Student: The target is a plant protein of the tetratricopeptide-like helical domain superfamily: MFGKGQGMTMGTFDTLLLAFDMDQRVDEAQSFWNMILHTHERSISRRLFSRMISIYAHHNMPHHIIEVFADMEELGVKPDEDTTRKVARAFKNVGETEKQQLVLDKYLSEWKYIHFKGERVRVRRKYSWNDD

The starting binder is a nanobody: QVQLVESGGGLVQAGGSLRLSCAASRRNFFMSAVAWFRQAPGKEREFVAKILTSSGRTTYGDSVKGRFTISRDKGKNTVYLQMDSLKPEDTAVYYCAAREVLFTIIGEDQDFYWGQGTQVTVSS

Here is the predicted structure of the unmutated complex.
């Protein structure tokens, strides 16, 4: 199965990624993930992002976690609580403690940061945005 | 605090090629996306190309599609714009812009860091 990710479901992709992880084949999981990213123009599910971040966390690869998270943000996919905590830990592991706190604040806090008159200020997150 | 540095601009004959580079001044600048824009005198800034820095997905403006290629060297944390088959109408100041992970604001799309620009001049 290579170069032919079309026609497969996101659940099938998740199962294959998990199988690679369980077999300690991180390089193959990574190659398969890159194929999924390049060949699927529809939104990649939160489940798959969470899967890859979990794989990289399992193998202590914090820079790779940050890279997957960067794509997640650019594609508008919000992390769940477990994924957010793994990303926060990844930032701590690379020595970026300010970014560690920022990711927790952005995705887990009742507060969010906005720019107001050129300054970052904290505002209360409204309850209606909690589903997004 | 973070500066994007463009390089590779210059004067070139029509039909020629140039390669622009964009690098961040800070090593731990985790870019999520990098884009090139250009502005000719008296004209509005025009989108040229964008790359998602991890996945490598690219998007191009219609006027440059098929002639320009955006790419990234992960080892150097550098983004390139290869410009082939250059035309006089490609003459402009080219700007690199980057978005850092986590650096967003609600309701505005102005979370880019901008370089100072590099001049590209294509003579006929």
């Amino acid at each position: 199965m290579f170069g032919k990710g079309q026609g497969m479901t996101m659940g099938t992709f998740d199962t294959l990624l998990l199988a690679f992880d369980m077999d300690q084949r991180v390089d193959e999981a990574q190659s398969f993930w890159n194929m999924i990213l390049h060949t699927h123009e529809r939104s990649i599910s939160r489940r798959l992002f969470s899967r890859m971040i979990s794989i990289y966390a399992h193998h202590n690869m914090p820079h790779h976690i940050i890279e997957v998270f960067a794509d997640m943000e650019e594609l508008g996919v919000k992390p769940d609580e477990d994924t957010t905590r793994k990303v926060a830990r990844a930032f701590k592991n690379v020595g970026e403690t300010e970014k560690q706190q920022l990711v927790l604040d952005k995705y887990l806090s009742e507060w969010k940061y906005i720019h107001f008159k050129g300054e970052r200020v904290r505002v209360r997150r409204k309850y209606s945005w909690n589903d997004d | 605090q973070v500066q994007l540095v463009e390089s590779g601009g210059g004067l070139v004959q029509a039909g020629g090629s140039l390669r622009l580079s964009c690098a961040a001044s800070r090593r731990n600048f985790f870019m999520s996306a990098v884009a090139w824009f250009r502005q000719a005198p008296g004209k509005e800034r025009e989108f040229v190309a964008k790359i998602l820095t991890s996945s490598g997905r690219t998007t191009y403006g219609d006027s440059v599609k098929g002639r320009f290629t955006i790419s990234r060297d992960k080892g150097k944390n550098t983004v390139y714009l290869q410009m082939d088959s250059l035309k006089p109408e490609d003459t402009a100041v080219y700007y690199c812009a980057a978005r850092e992970v986590l650096f967003t604001i609600i309701g505005e799309d102005q979370d880019f860091y901008w370089g100072q620009g590099t001049q590209v001049t294509v003579s006929s």

Where do they meet?

Tutor: On a mostly helical surface, where the target's acidic E67, D71, E73 and E74 lie alongside nonpolar F69, A70 and F91 and basic K99 and K106. Numbering is sequential along each chain, without an antibody scheme. All structures and outcomes here are computed, not measured.

Student: The binder's L52, in CDR2, rests against target E74. Should L52→V bind worse than the start?

Tutor: Yes, it is predicted to. No reliable pose emerges, though valine may be too short to reach E74.

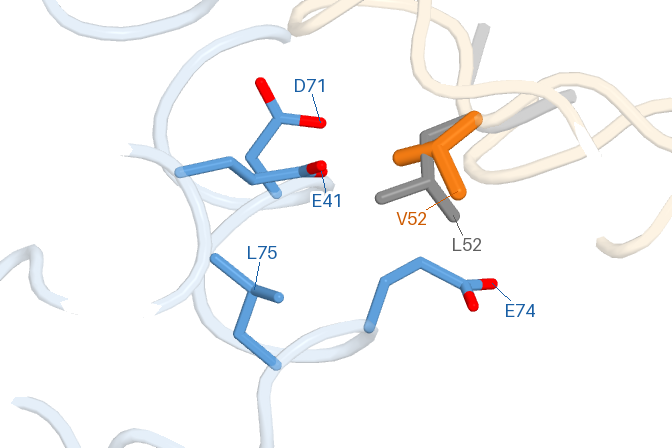
L52→V near target E74 and L75, with the old side chain gray, the new orange and target residues blue. Only one of the repeated predictions is pictured each time, with dashes for its possible hydrogen bonds; the text counts only contacts that most of the models share.

Student: Also in CDR2, S54 touches target E67 and hydrogen-bonds to D71, while R57 bonds to the target's H40 backbone. Does S54→T with R57→Y compromise binding?

Tutor: Yes, predicted binding falls. The pose is uncertain, and neither change can be blamed alone.

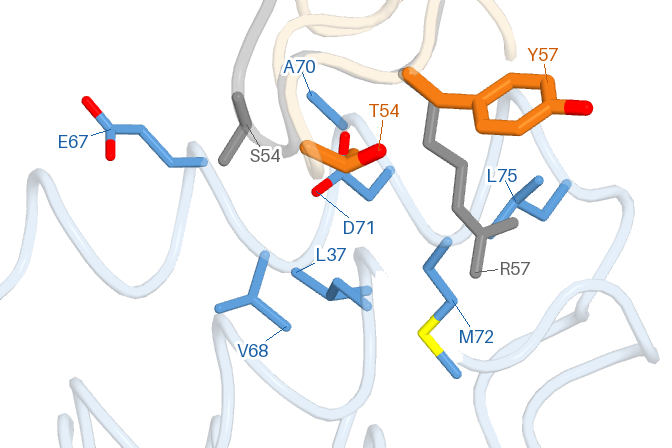
S54→T and R57→Y laid onto the earlier pose, near target L37, E67 and D71.

Student: D109, in CDR3, has no lasting target contact. Is D109→E neutral?

Tutor: No, it brings a large predicted gain and becomes the running best. E109 makes no lasting contact either, but binder F103 now meets target E73 and E74, and binder F30 meets K99. The longer side chain may act indirectly by resettling the loop.

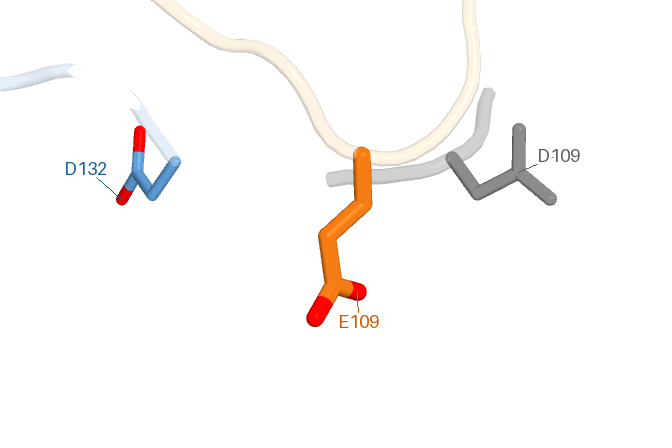
D109→E with target D132.

Student: Binder R57 now hydrogen-bonds to the target backbone at L37 and H40. Should R57→I bind worse than the running best?

Tutor: No, it is expected to bind better, and it is kept. I57 lies against target L37 and E41, where nonpolar packing may serve better than a flexible, charged chain. Binder T59 gains a hydrogen bond to target R42, although F103 loses its packing.

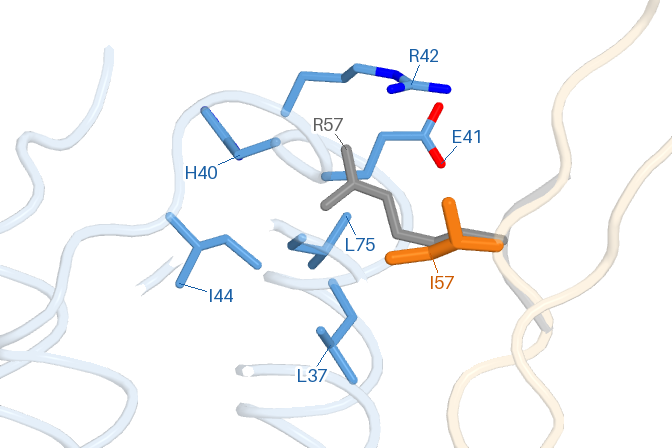
R57→I near target L37, H40 and E41.

Student: F30, in CDR1, touches target I66 and E96. Binder L102, in CDR3, sits against target F69, F91, K99 and V103, with backbone bonds to E73 and K106. Does F30→L with L102→V compromise binding?

Tutor: No, it's a predicted improvement, and both carry forward. L30 meets target F91, E96 and K99. V102 keeps the E73 bond and touches the target's F91, K99, L102 and V103. Smaller nonpolar side chains may fit this patch better, but the credit cannot be divided.

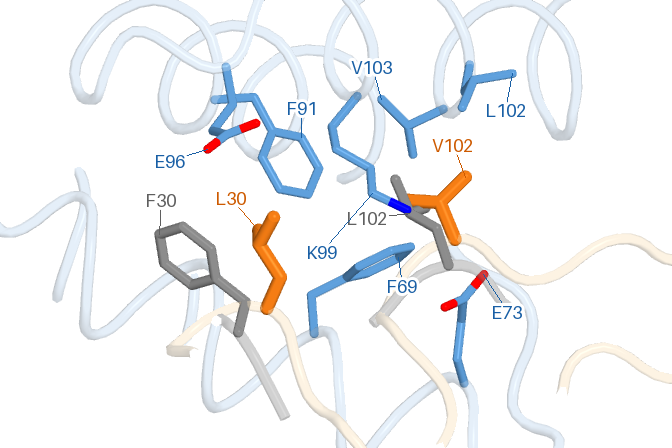
F30→L and L102→V around target F91, E96, K99 and V103.

Student: A33, in CDR1, touches target E74, while T104, in CDR3, now has no stable partner. Is A33→S with T104→L neutral?

Tutor: No, it's modelled as detrimental. S33 adds a hydrogen bond to E74 and L104 reaches target Y113 and I114, while binder F29 leaves target V94 and E96. Perhaps the new bond does not repay the cost of burying a hydroxyl.

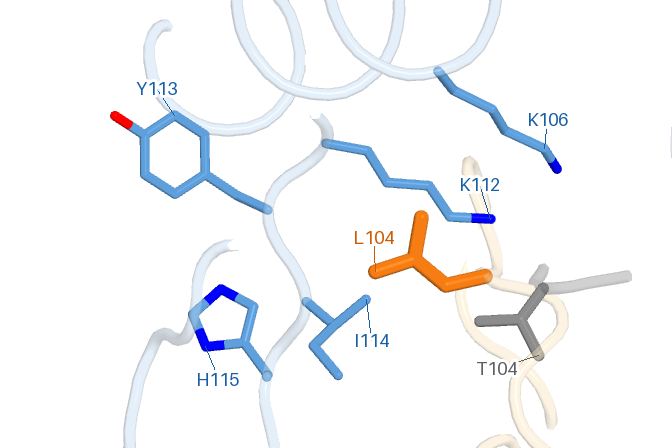
T104→L near target Y113 and I114, with the old binder laid onto the new pose.

Student: F103, in CDR3, lies against target E73 and E74, and its backbone bonds to K106. Should F103→A with A33→S bind worse?

Tutor: Yes, the prediction is worse than the running best. S33 again bonds to E74, but A103 only grazes K106. Losing the ring's broad surface may hurt, though the serine is also a suspect.

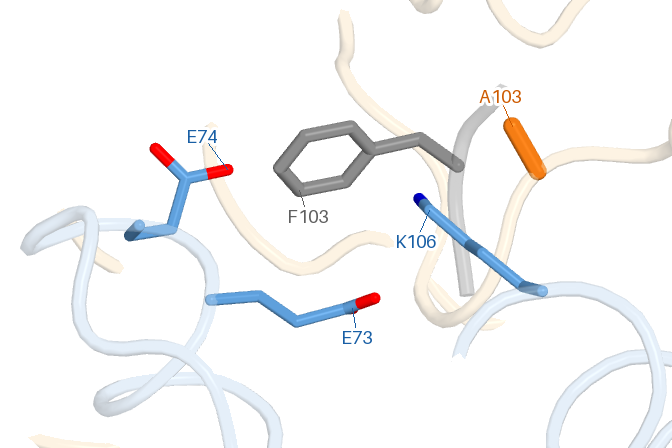
F103→A beside target E73, E74 and K106.

Student: S55, in CDR2, hydrogen-bonds to target D71 and has a backbone bond with H38. Does S55→V compromise binding when F103→Q also replaces that ring?

Tutor: Yes, computed binding weakens. V55 touches target L37 and D71, with a backbone bond to D71, and Q103 bonds to E73, E74 and K106. These contacts apparently cannot replace the hydroxyl, the ring, or both.

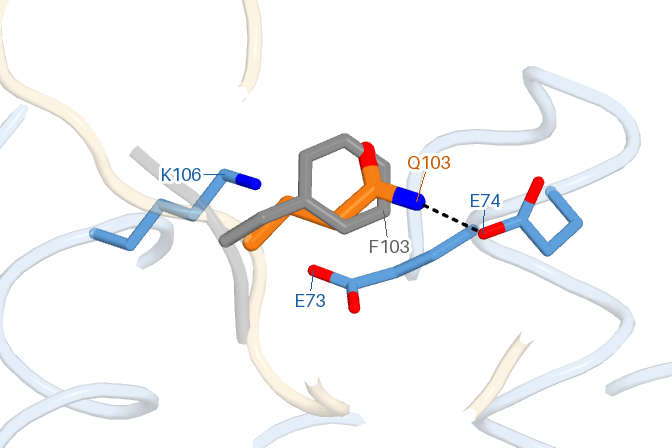
F103→Q beside target E73, E74 and K106.

Student: Is T104→L alone neutral, given that the threonine has no stable partner?

Tutor: Yes, neutral in the prediction, so T104 stays. The leucine finds no lasting contact here. That points to A33→S, or the combination, as the trouble in their joint design.

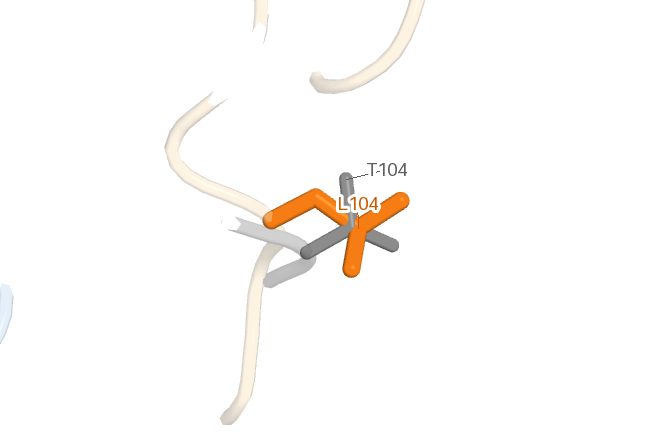
T104→L, with no target residue close enough to draw.

Student: Binder I57 rests on target L37 and E41, and F103 on E73 and E74. Should I57→G with F103→L bind worse?

Tutor: Yes, it is predicted to be far worse. G57 merely brushes E41, and L103 keeps E73 but loses E74 and K106. Reduced packing at either site could be responsible, and glycine may also loosen CDR2.

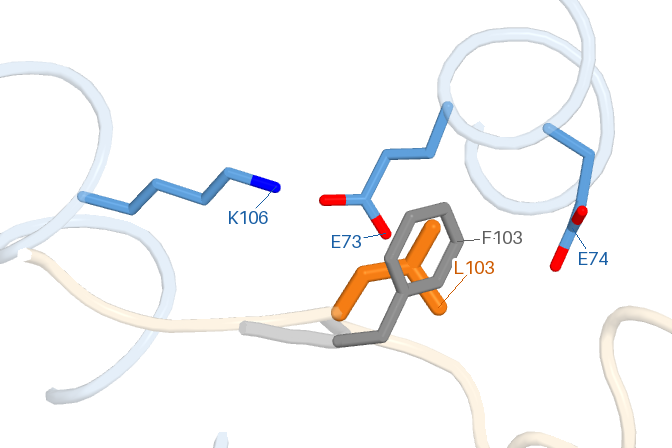
F103→L beside target E73, E74 and K106.

Student: S32, in CDR1, touches target A70 and hydrogen-bonds to E74, while S55 holds H38 and D71. Does S32→T with S55→G compromise binding?

Tutor: Yes, severely, by the prediction. T32 retains only A70, and G55 just skims target N34, L37 and D71. Losing the serines' bonds to the acidic helix is a plausible cause, although this design cannot separate the changes.

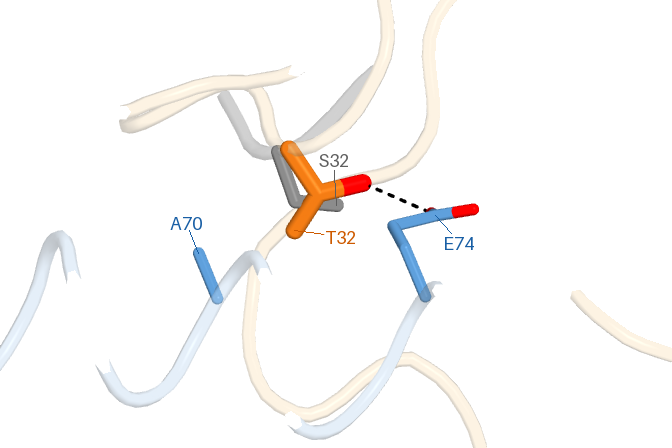
S32→T beside target A70 and E74.

Student: D111, in CDR3, makes no persistent target contact. Is D111→Y neutral?

Tutor: Yes, computed binding is about the same, and D111 stays. The tyrosine has no stable partner either. Contacts appear elsewhere, including binder I57 with target L75, without evident benefit.

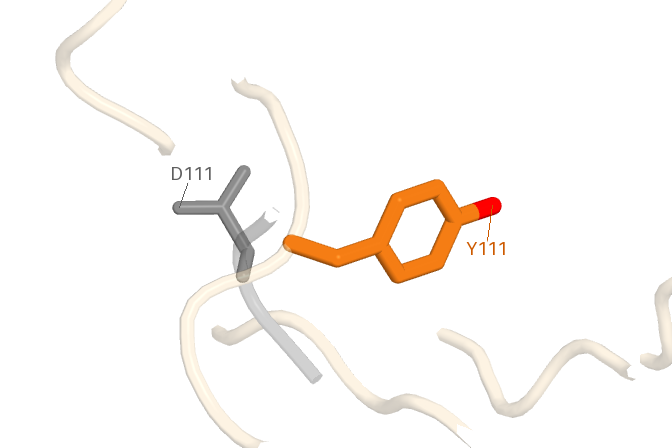
D111→Y, with no target residue near enough to show.

Student: F29, in CDR1, lies against target H63, V94 and E96. Should F29→S bind worse?

Tutor: No, it is expected to match the running best, which stands. S29 gives up those contacts, and binder F103 gains a backbone bond to target E73. The ring at 29 seems dispensable, so its detachment in several weaker designs probably doesn't explain them.

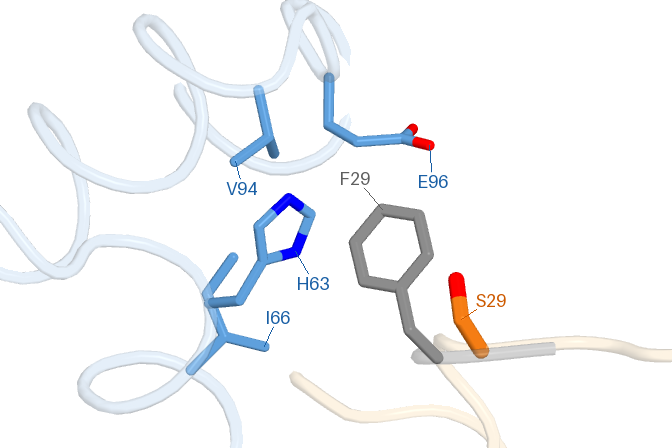
F29→S near target H63, V94 and E96.

Student: K50, in CDR2, forms a salt bridge with target E74, which F103 also touches. Does K50→S with F103→N compromise binding?

Tutor: Yes, modelled binding drops. S50 loses touch with the target, and N103 scarcely reaches E73 and K106. E74 loses both a charge partner and its aromatic cover, and either could matter.

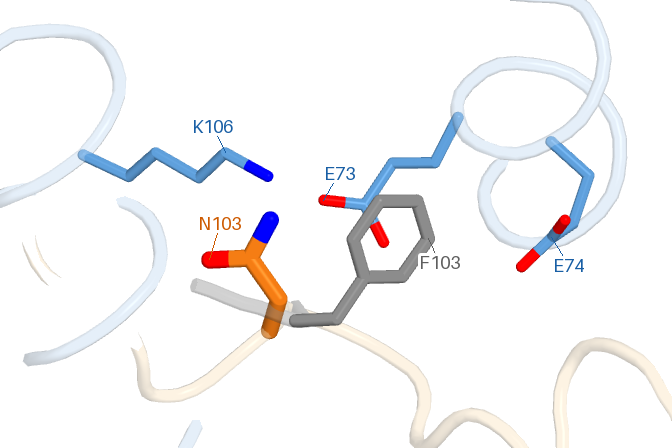
F103→N beside target E73, E74 and K106.

Student: Take binder S55 again, bonded to target H38 and D71. Is S55→G alone neutral?

Tutor: No, it's predicted to be highly detrimental. G55 holds no lasting contact and the pose shifts, bringing binder T53 against target E67 and A70. The serine probably anchors CDR2 through its hydroxyl and a less flexible backbone. This change could suffice to explain the earlier loss alongside S32→T.

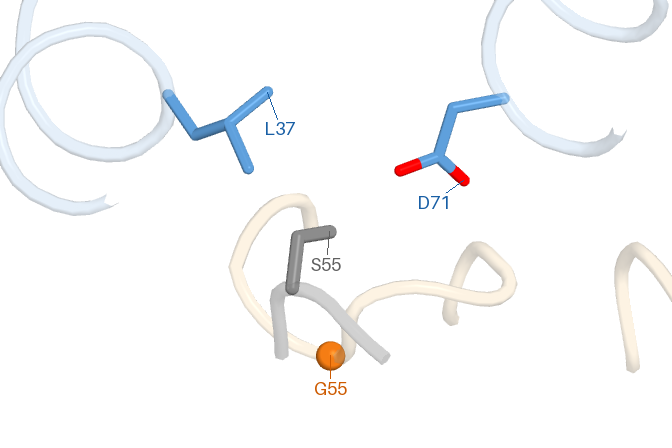
S55→G near target L37 and D71.

Student: V101, in CDR3, nestles among target F69, A70 and F91, with a backbone bond to K99. Should V101→L bind worse?

Tutor: Yes, it is expected to. L101 keeps the same partners, so its contacts don't explain the loss. The larger, differently branched side chain may fit less comfortably.

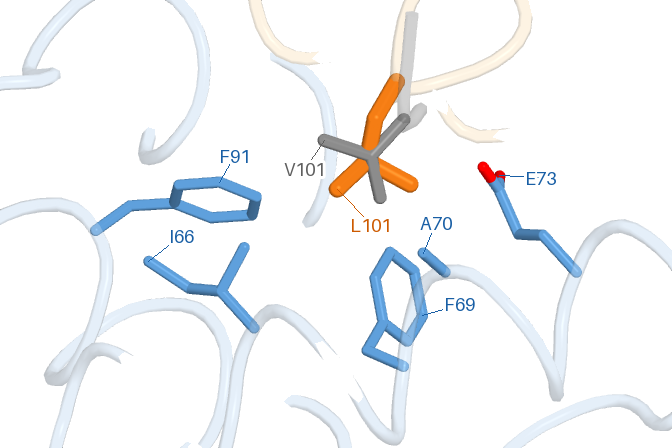
V101→L among target F69, A70 and F91.

Student: Which design is best overall?

Tutor: The one carrying F30→L, R57→I, L102→V and D109→E: QVQLVESGGGLVQAGGSLRLSCAASRRNFLMSAVAWFRQAPGKEREFVAKILTSSGITTYGDSVKGRFTISRDKGKNTVYLQMDSLKPEDTAVYYCAAREVVFTIIGEEQDFYWGQGTQVTVSS

It is predicted to bind far better than the start, with a confidently modelled interface.

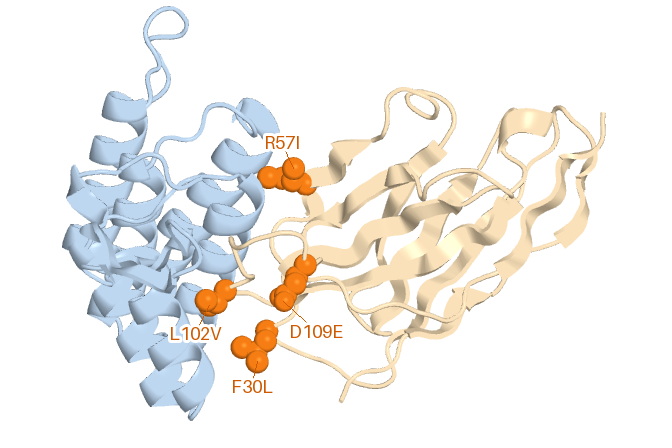
The final complex, with the target pale blue, the binder pale orange and changed side chains as orange spheres.

Student: So what does this target want from a binder?

Tutor: The predictions favor compact nonpolar side chains around target F91: valine at binder 101, with L30 and V102 supported as a pair. They favor isoleucine at 57 against target L37, and serine at 55 bonding to D71. Around target E74, they favor keeping L52 and, less separably, small S32 and A33, positive K50 and aromatic F103. Glutamate at 109 appears to help indirectly, while 29, 104 and 111 tolerate the changes tried.

They argue against glycine at 55, valine at 52 and leucine at 101. With less certainty, since these changes come paired, they also disfavor glycine at 57, serine at 33 and removing the ring at 103.